The target was a PH domain-containing protein.

Target sequence: MIVHRTTSSLAWWLSGLALIALAWWGKPLVQSDQFENHFYGLFYYSILAGMALFWALPSEQRCYDGIFERRTMLFGLIPLYKVSAPVQAFSEIRLEQDPNLFRKDTIWLMVCGVKDDSEQVERFAFANWSATRRNLAKADALAQTLSAATGLAIQTAEVEVQ

Starting minibinder: HHHHHYERARRNHEKFKRLLAILRIALRFFVSQFLDDQRNLSPDDSEEFSELRAAFDEAIDAYFDAFAEAFDAFFDARRQ

Predicted structure:
């Protein structure tokens, strides 16, 4: 079984600790006698609740038993939602370079194919990293592991990393 | 007396507005991690994904801008 977590376990825990620290830091706004501080506190904690909601739902990508699967995991422990596709739906593994939400160059390990009956292209994002030479080596290693496990050929898109 | 309290309140209000700017970035970070996780099996991921990202960015900005307006109106109303 091949597993990739979008957020590393360490990064996830550090993010959680940061959220707790922010919640502790905002405590005086709630405990204040001043109405302004309660107003500020309401908004502050609404934003923290939103951040906590998205933080609580890390995802995993898995390849096992002839399928690719993505799991949305409550606290990284309890699968709430699973999406899967058979390996046979795909024809190749591709390394692609596209910006992420912060406009940073990102290497994407994609599994791609053509769905013959519907003429739709199947795509599954298995992993991503920032675009560095060290991470390109990691991407190449994971791509070869997936290729060996699935029999899918590796295709390299235009990846321009120095 | 009253002048000192007013200036202290004004400085606190401005400090909190700077905190809101940081919180906007932090919320966008968590949303972006979630959206990057949703890059999945759809055959039209690039266009639909871009539209979804833009919708979340607009909603976050609208929420923070609406609150910033309410913030300023509330603060101004208290100063009469």
């Amino acid at each position: 079984m091949i597993v990739h977590r979008t957020t590393s376990s360490l990064a996830w825990w550090l993010s959680g600790l940061a959220l707790i620290a922010l919640a502790w830091w905002g405590k005086p706004l709630v405990q204040s006698d001043q109405f302004e501080n309660h107003f500020y506190g309401l908004f502050y904690y609404s934003i923290l609740a939103g951040m906590a909601l998205f933080w609580a739902l890390p995802s995993e990508q898995r390849c096992y038993d002839g399928i690719f699967e993505r799991r949305t995991m409550l606290f990284g422990l309890i699968p709430l939602y699973k999406v899967s596709a058979p390996v046979q739906a795909f024809s190749e593994i591709r390394l692609e370079q596209d910006p992420n939400l912060f406009r940073k160059d990102t290497i994407w390990l994609m599994v791609c194919g053509v769905k013959d009956d519907s003429e739709q292209v199947e795509r599954f994002a298995f992993a991503n990293w920032s675009a560095t030479r060290r991470n390109l080596a990691k991407a190449d290693a994971l791509a070869q592991t997936l290729s060996a496990a699935t029999g899918l050929a590796i295709q390299t898109a235009e990846v321009e990393v120095q | 007396h009253h002048h000192h309290h007013y200036e202290r309140a004004r400085r606190n209000h401005e400090k909190f507005k700077r905190l809101l700017a940081i919180l906007r970035i932090a919320l966008r970070f968590f949303v972006s991690q979630f959206l990057d996780d949703q890059r999945n099996l759809s055959p039209d991921d690039s266009e639909e994904f871009s539209e979804l990202r833009a919708a979340f960015d607009e909603a976050i900005d609208a929420y923070f801008d609406a609150f910033a307006e309410a913030f300023d109106a509330f603060f101004d109303a208290r100063r009469q």

None of these binders was made or assayed, so every structure and every effect on binding is a prediction.

The first mutant put phenylalanine in place of Leu20 and valine in place of Leu23, both in the binder's first helix. Leu20 had rested on target Phe43, and Leu23 on target Tyr44 and Ile47. Predicted affinity was lower, and the starting design remained the baseline. The mutant could not be placed reliably on the target. Enlarging one leucine while shortening the other may have spoiled a close hydrophobic fit, though neither mutation was tried alone.

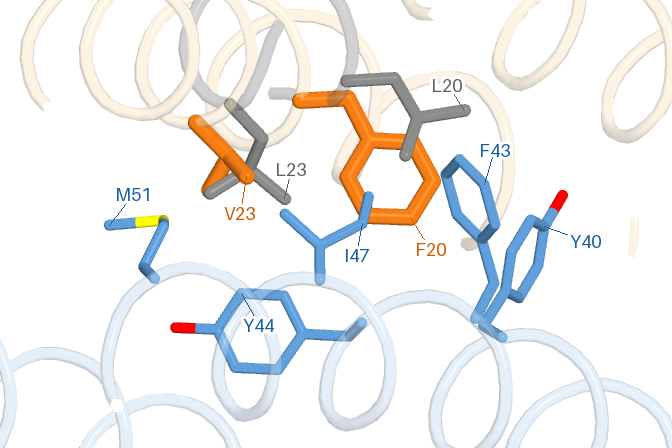
Phenylalanine in place of Leu20 and valine in place of Leu23, with old side chains gray, new ones orange, and target residues including Phe43, Tyr44 and Ile47 blue. The close-ups each come from a single predicted structure, whose polar contacts are dashed; some don't hold up in repeat predictions, and the text doesn't count them.

Serine in place of Asn40 changed a residue near the end of the first helix that only grazed target Arg123 and Phe124. Predicted affinity was about the same, and the mutation was not kept. The serine brushed those two residues as well as target Arg70 and Ala125. Exchanging one loosely engaged polar side chain for another probably left little to gain or lose.

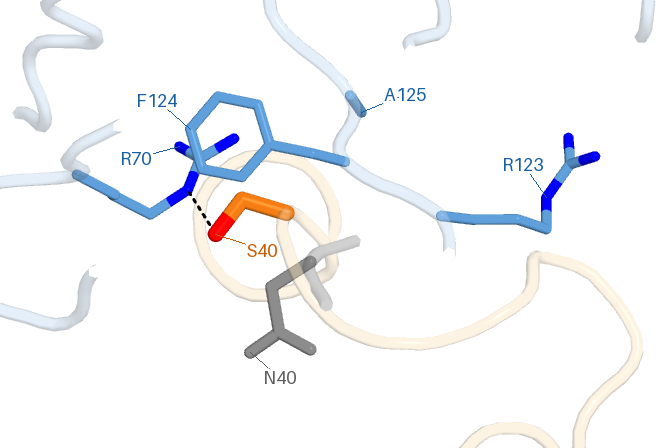
Serine in place of Asn40, with target Arg70, Arg123, Phe124 and Ala125.

In the second helix, glutamate in place of Phe64 was combined with tyrosine in place of Phe67. Phe64 had lain against target Phe43 and Ile47, and Phe67 against target Phe39 and Phe43. The modelled interaction got weaker, so both mutations were dropped. No trustworthy bound arrangement emerged. A charged carboxylate beside this oily patch was a plausible cause, although the tyrosine's hydroxyl could also have contributed.

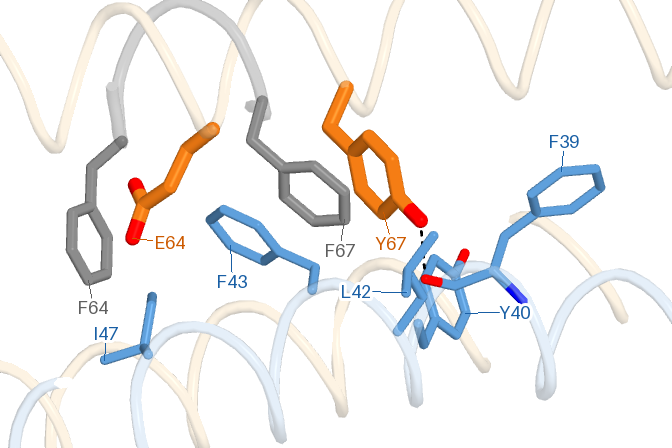
Glutamate in place of Phe64 and tyrosine in place of Phe67, with target Phe39, Phe43 and Ile47.

The next mutant carried valine in place of Phe30 and asparagine in place of Arg78. Phe30, in the first helix, had nestled among target Ser15, Leu19, Met51 and Trp55, while Arg78, in the second, formed a salt bridge with target Glu36. This mutant was predicted to bind more weakly and was set aside. The valine lay against target Phe54 instead, the asparagine found no lasting partner, and binder Leu41 lost its backbone hydrogen bond to target Arg123. Removing either the large ring or the charge pair could have accounted for the decline.

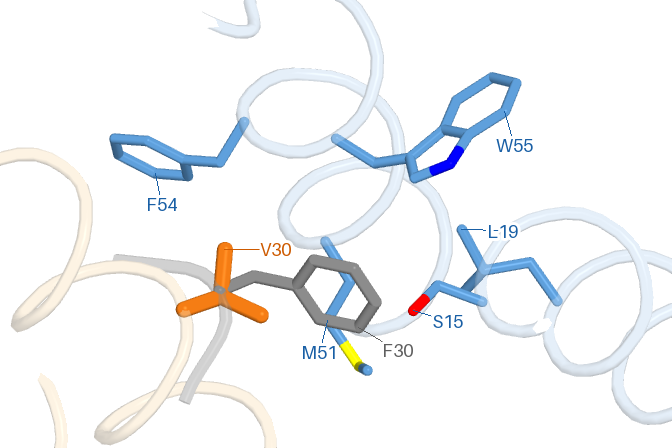
Valine in place of Phe30, with target Ser15, Leu19, Met51, Phe54 and Trp55.

Isoleucine in place of Asp44, in the loop between the helices, came with lysine in place of Arg53, in the second helix. Asp44 had made no consistent contact, and Arg53 had leaned on target Leu101. Predicted affinity was higher, and this mutant became the baseline. The isoleucine merely skimmed target Arg123, and the lysine had no steady partner. Elsewhere some contacts were lost, but hydrogen bonds appeared from binder Asn40 to target Arg70 and from binder Ser46 to target Glu96. The benefit may therefore have come indirectly, through a resettling of the loop region.

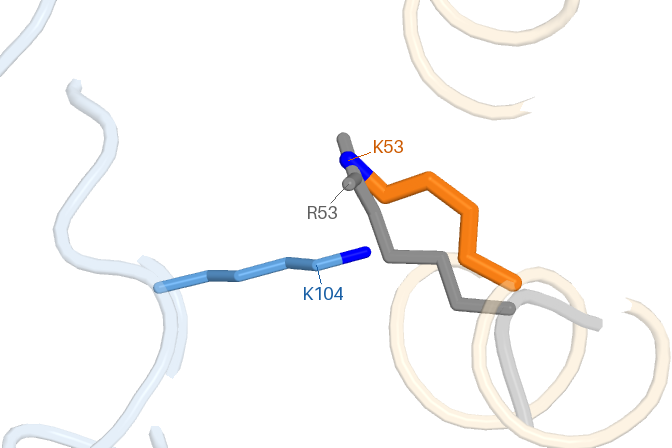
Lysine in place of Arg53, with target Lys104 and the earlier binder overlaid on the new pose.

Methionine in place of Ala26 was paired with isoleucine in place of Phe30, a turn apart in the first helix. Ala26 had scarcely reached target Leu22 and Met51, while Phe30 sat among target Ser15, Leu19, Met51 and Trp55. The pair was predicted to impair binding, and the baseline stood. The methionine made fuller contact with target Leu22 and Met51, but the isoleucine engaged only target Met51 and Phe54. Like valine, it seemed too short to fill the space the ring had occupied.

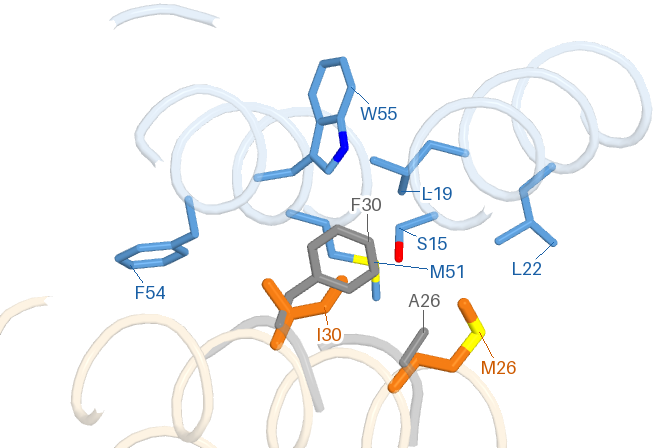
Methionine in place of Ala26 and isoleucine in place of Phe30, with target Leu19, Leu22, Met51, Phe54 and Trp55.

Methionine in place of Ala26 was also tried with tyrosine in place of Ser42, in the loop. The alanine had lightly touched target Leu22 and Met51, and the serine target Arg123. The modelled interaction got weaker, and neither mutation was retained. The methionine again settled on target Leu22 and Met51, the tyrosine found no stable contact, and the binder shifted. In both methionine mutants, binder Leu27 came away from target Ile47, hinting that the added bulk disturbed neighbouring packing.

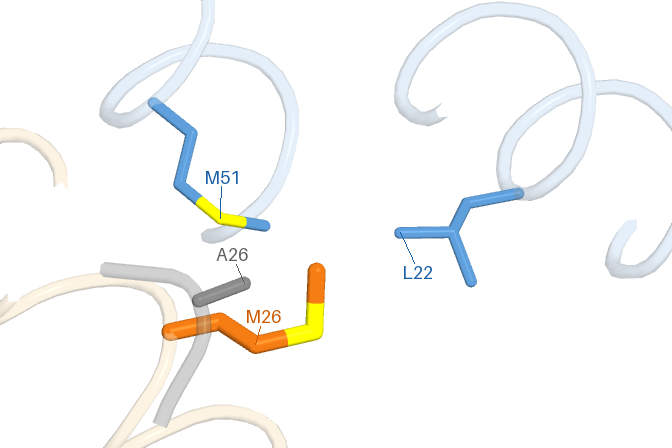
Methionine in place of Ala26, with target Leu22 and Met51.

Early in the first helix, leucine in place of Ala9 enlarged a residue that just reached target Gln34. Predicted affinity was essentially unchanged, so the alanine stayed. The leucine made only glancing contact with target Gln34 and Glu36, a polar edge that presumably offered a hydrophobic side chain little to bury itself against.

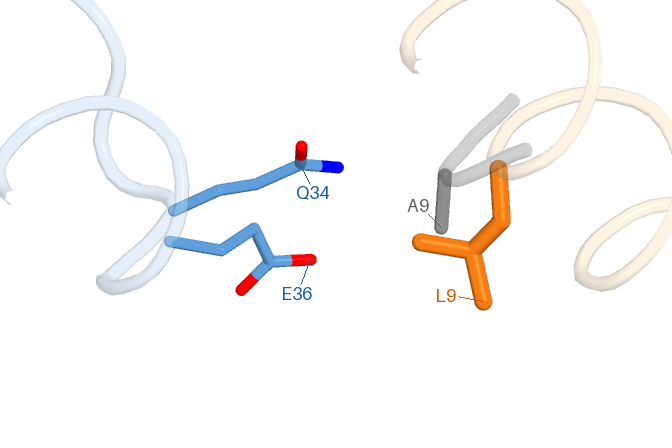
Leucine in place of Ala9, with target Gln34 and Glu36.

Another mutant had asparagine in place of Ser32, in the first helix, and proline in place of Ser46, at the start of the second. Ser32 had no regular partner in this baseline, whereas Ser46 was hydrogen-bonded to target Glu96. The mutant was predicted to bind more weakly and was discarded. The asparagine stayed unengaged, and the proline only brushed target Glu96, Asp98 and Arg123. Proline has neither a hydroxyl nor a backbone NH to donate, which made the lost hydrogen bond the likelier explanation.

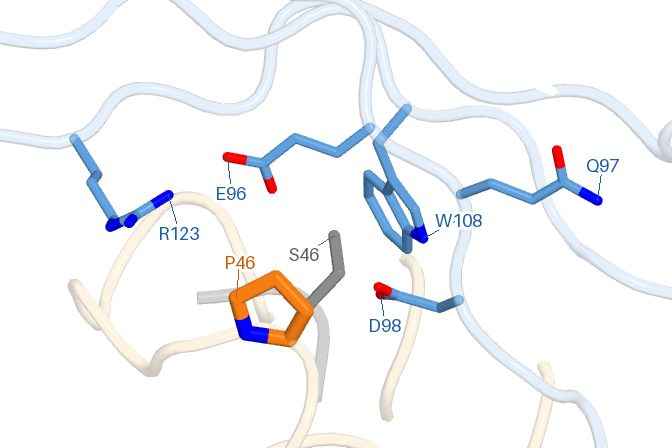
Proline in place of Ser46, with target Glu96, Asp98 and Arg123.

Lysine in place of Arg28 and histidine in place of Arg79 altered one residue in each helix, neither in sustained contact with the target. Together they were predicted to improve binding, and both entered the baseline. The lysine lay along target Leu101 and Phe102, while the histidine grazed target Glu36. Binder Phe29 also met target Phe102, and binder Asp57 met target Leu101. Closer packing around this hydrophobic target loop, partly through the lysine's hydrocarbon stem, may have been responsible, but the two mutations were not separated.

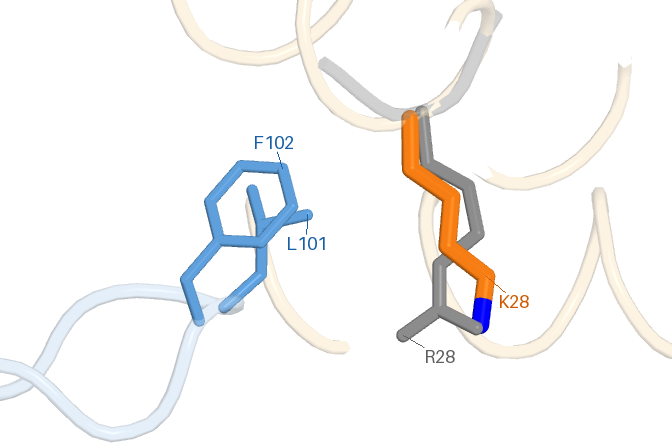
Lysine in place of Arg28, with target Leu101 and Phe102.

Methionine in place of Phe34 replaced a first-helix ring that rested on target Phe54. The modelled interaction held about level, and the baseline was unchanged. The methionine touched the same residue, suggesting that a flexible hydrophobic chain could stand in for an aromatic one here.

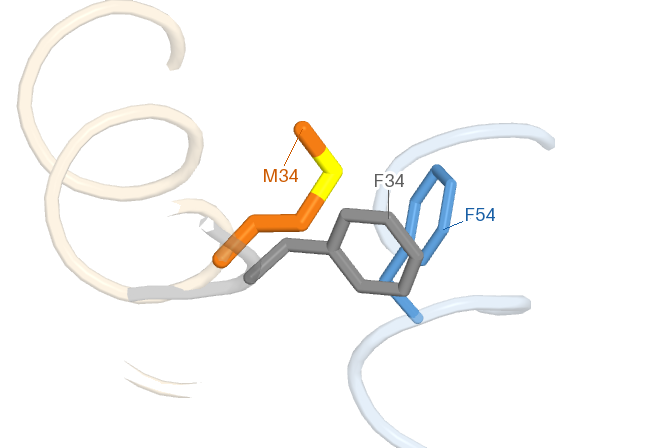
Methionine in place of Phe34, with target Phe54.

Proline in place of Asp57 fell within the second helix, where the aspartate had touched target Leu101. Predicted affinity hardly moved, and the mutation was not adopted. The proline kept that contact, which apparently did not depend on a negative charge. Proline usually strains a helix, and the contacts did not explain why it was tolerated.

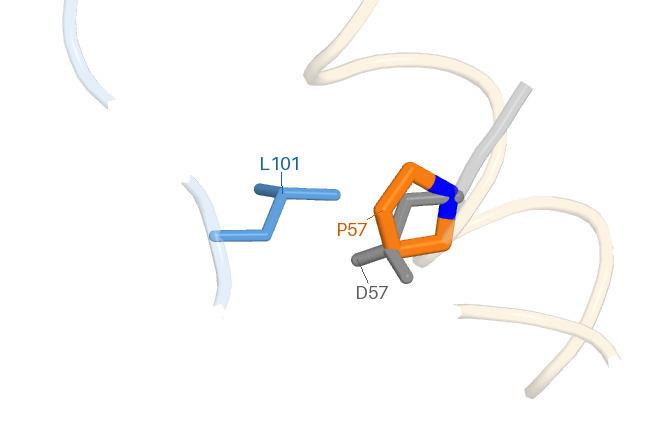
Proline in place of Asp57, with target Leu101.

Farther along that helix, valine in place of Phe67 removed a ring that had contacted target Phe39, Tyr40 and Phe43. The mutant was predicted to bind more tightly and became the baseline. The valine retained only target Phe43, and binder Phe64 left target Ile47. In the binder's other helix, however, Asn12 gained a hydrogen bond to target Gln34, and His13 both bonded to and rested on target Tyr40. The smaller side chain may have relieved crowding among the rings and let that helix seat better.

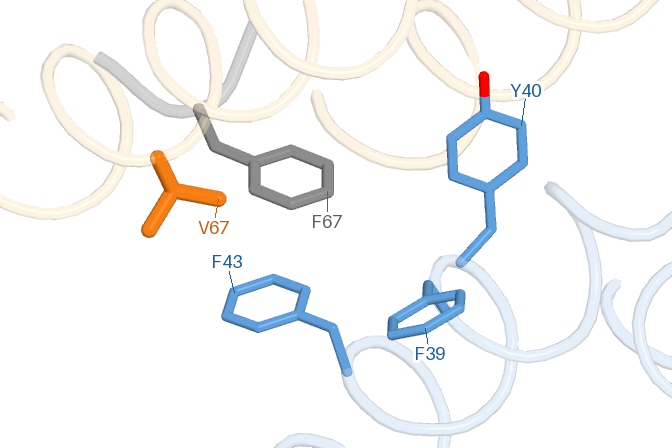
Valine in place of Phe67, with target Phe39, Tyr40 and Phe43.

Asparagine in place of Ser32 was next combined with asparagine in place of Pro43, in the loop. By now Ser32 lay against target Leu101, and the backbone of Pro43 was hydrogen-bonded to target Arg123. The modelled interaction got stronger, and both mutations were carried forward. Binder Asn32 kept the packing and added a hydrogen bond to the backbone of target Leu101, while binder Asn43 bonded to the backbone of target Val121 and Arg123. Amide side chains pair well with exposed backbone, a likely reason for the gain. Asn32 had made no such bond alongside Pro46, so any contribution from it seemed to depend on its surroundings.

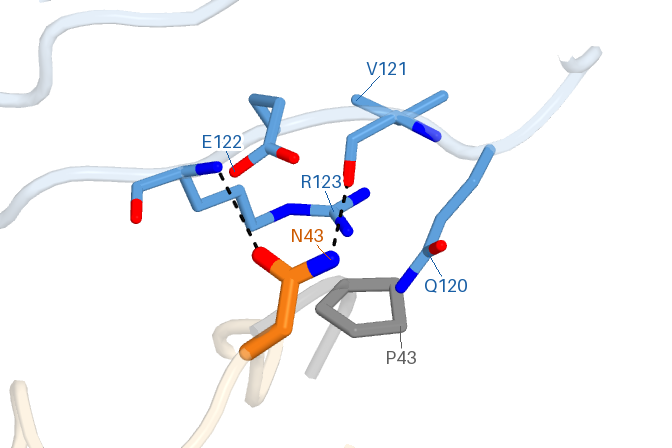
Asparagine in place of Pro43, with target Gln120, Val121, Glu122 and Arg123.

Aspartate in place of Gln33 changed a first-helix residue that had lain against target Thr7. Predicted affinity was lower, and the glutamine was kept. The aspartate hardly reached the threonine, and packing was also lost between binder His13 and target Tyr40 and between binder Ala26 and target Met51. It was probably too short for the site, and its charge may have lacked a partner.

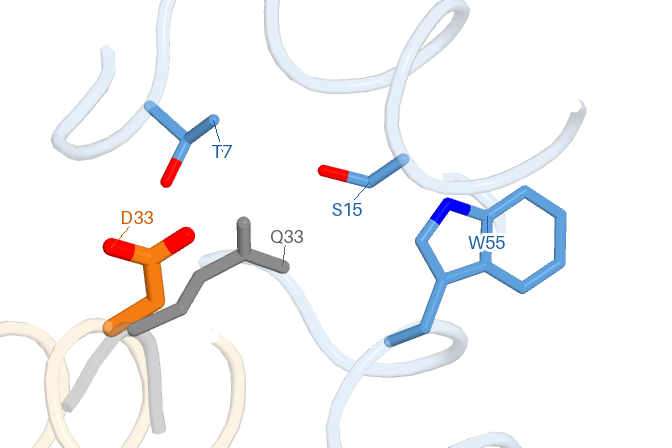
Aspartate in place of Gln33, with target Thr7, Ser15 and Trp55.

The best design overall was the baseline carrying Lys28, Asn32, Asn43, Ile44, Lys53, Val67 and His79. Its predicted affinity was far higher than that of the starting design, and its interface was modelled with confidence.

Final sequence: HHHHHYERARRNHEKFKRLLAILRIALKFFVNQFLDDQRNLSNIDSEEFSELKAAFDEAIDAYFDAVAEAFDAFFDARHQ

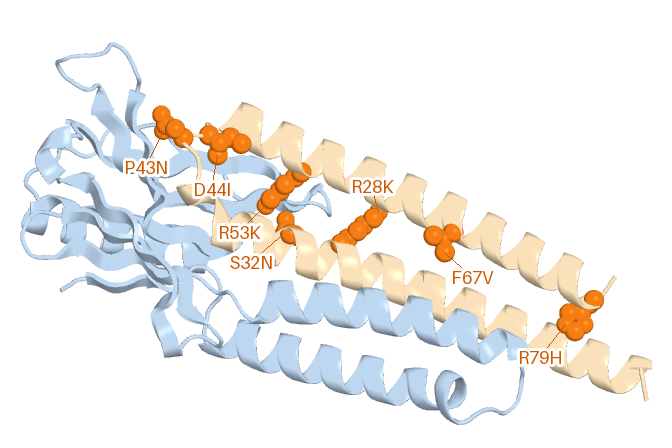
The whole final complex, with the target pale blue, the binder pale orange and the side chains that differ from the start as orange spheres.

The predictions favored a broad hydrophobic face against the target's helices. On the binder, that meant Leu20, Leu23 and Leu27 along target Phe43, Tyr44, Ile47 and Met51, and a large ring at position 30 reaching target Leu19 and Trp55. Phenylalanine or methionine served at binder position 34. Binder Phe64, Phe71 and Phe74 covered the aromatic patch around target Phe39, Tyr40 and Phe43, with the smaller valine preferred at position 67.

Around that face, the favored design used Asn32 and Asn43 to bond to target backbone, Ser46 to bond to target Glu96, and Gln33 to reach target Thr7. Its Lys28 lay on target Leu101 and Phe102, and its Arg39 and Arg78 paired with target Asp98 and Glu36, respectively.

The predictions disfavored aspartate at binder position 33. Less certainly, because these mutations came in pairs, they also argued against resizing the leucines at 20 and 23, adding bulk at 26, shrinking the side chain at 30, putting proline at 46 or placing a negative charge at 64.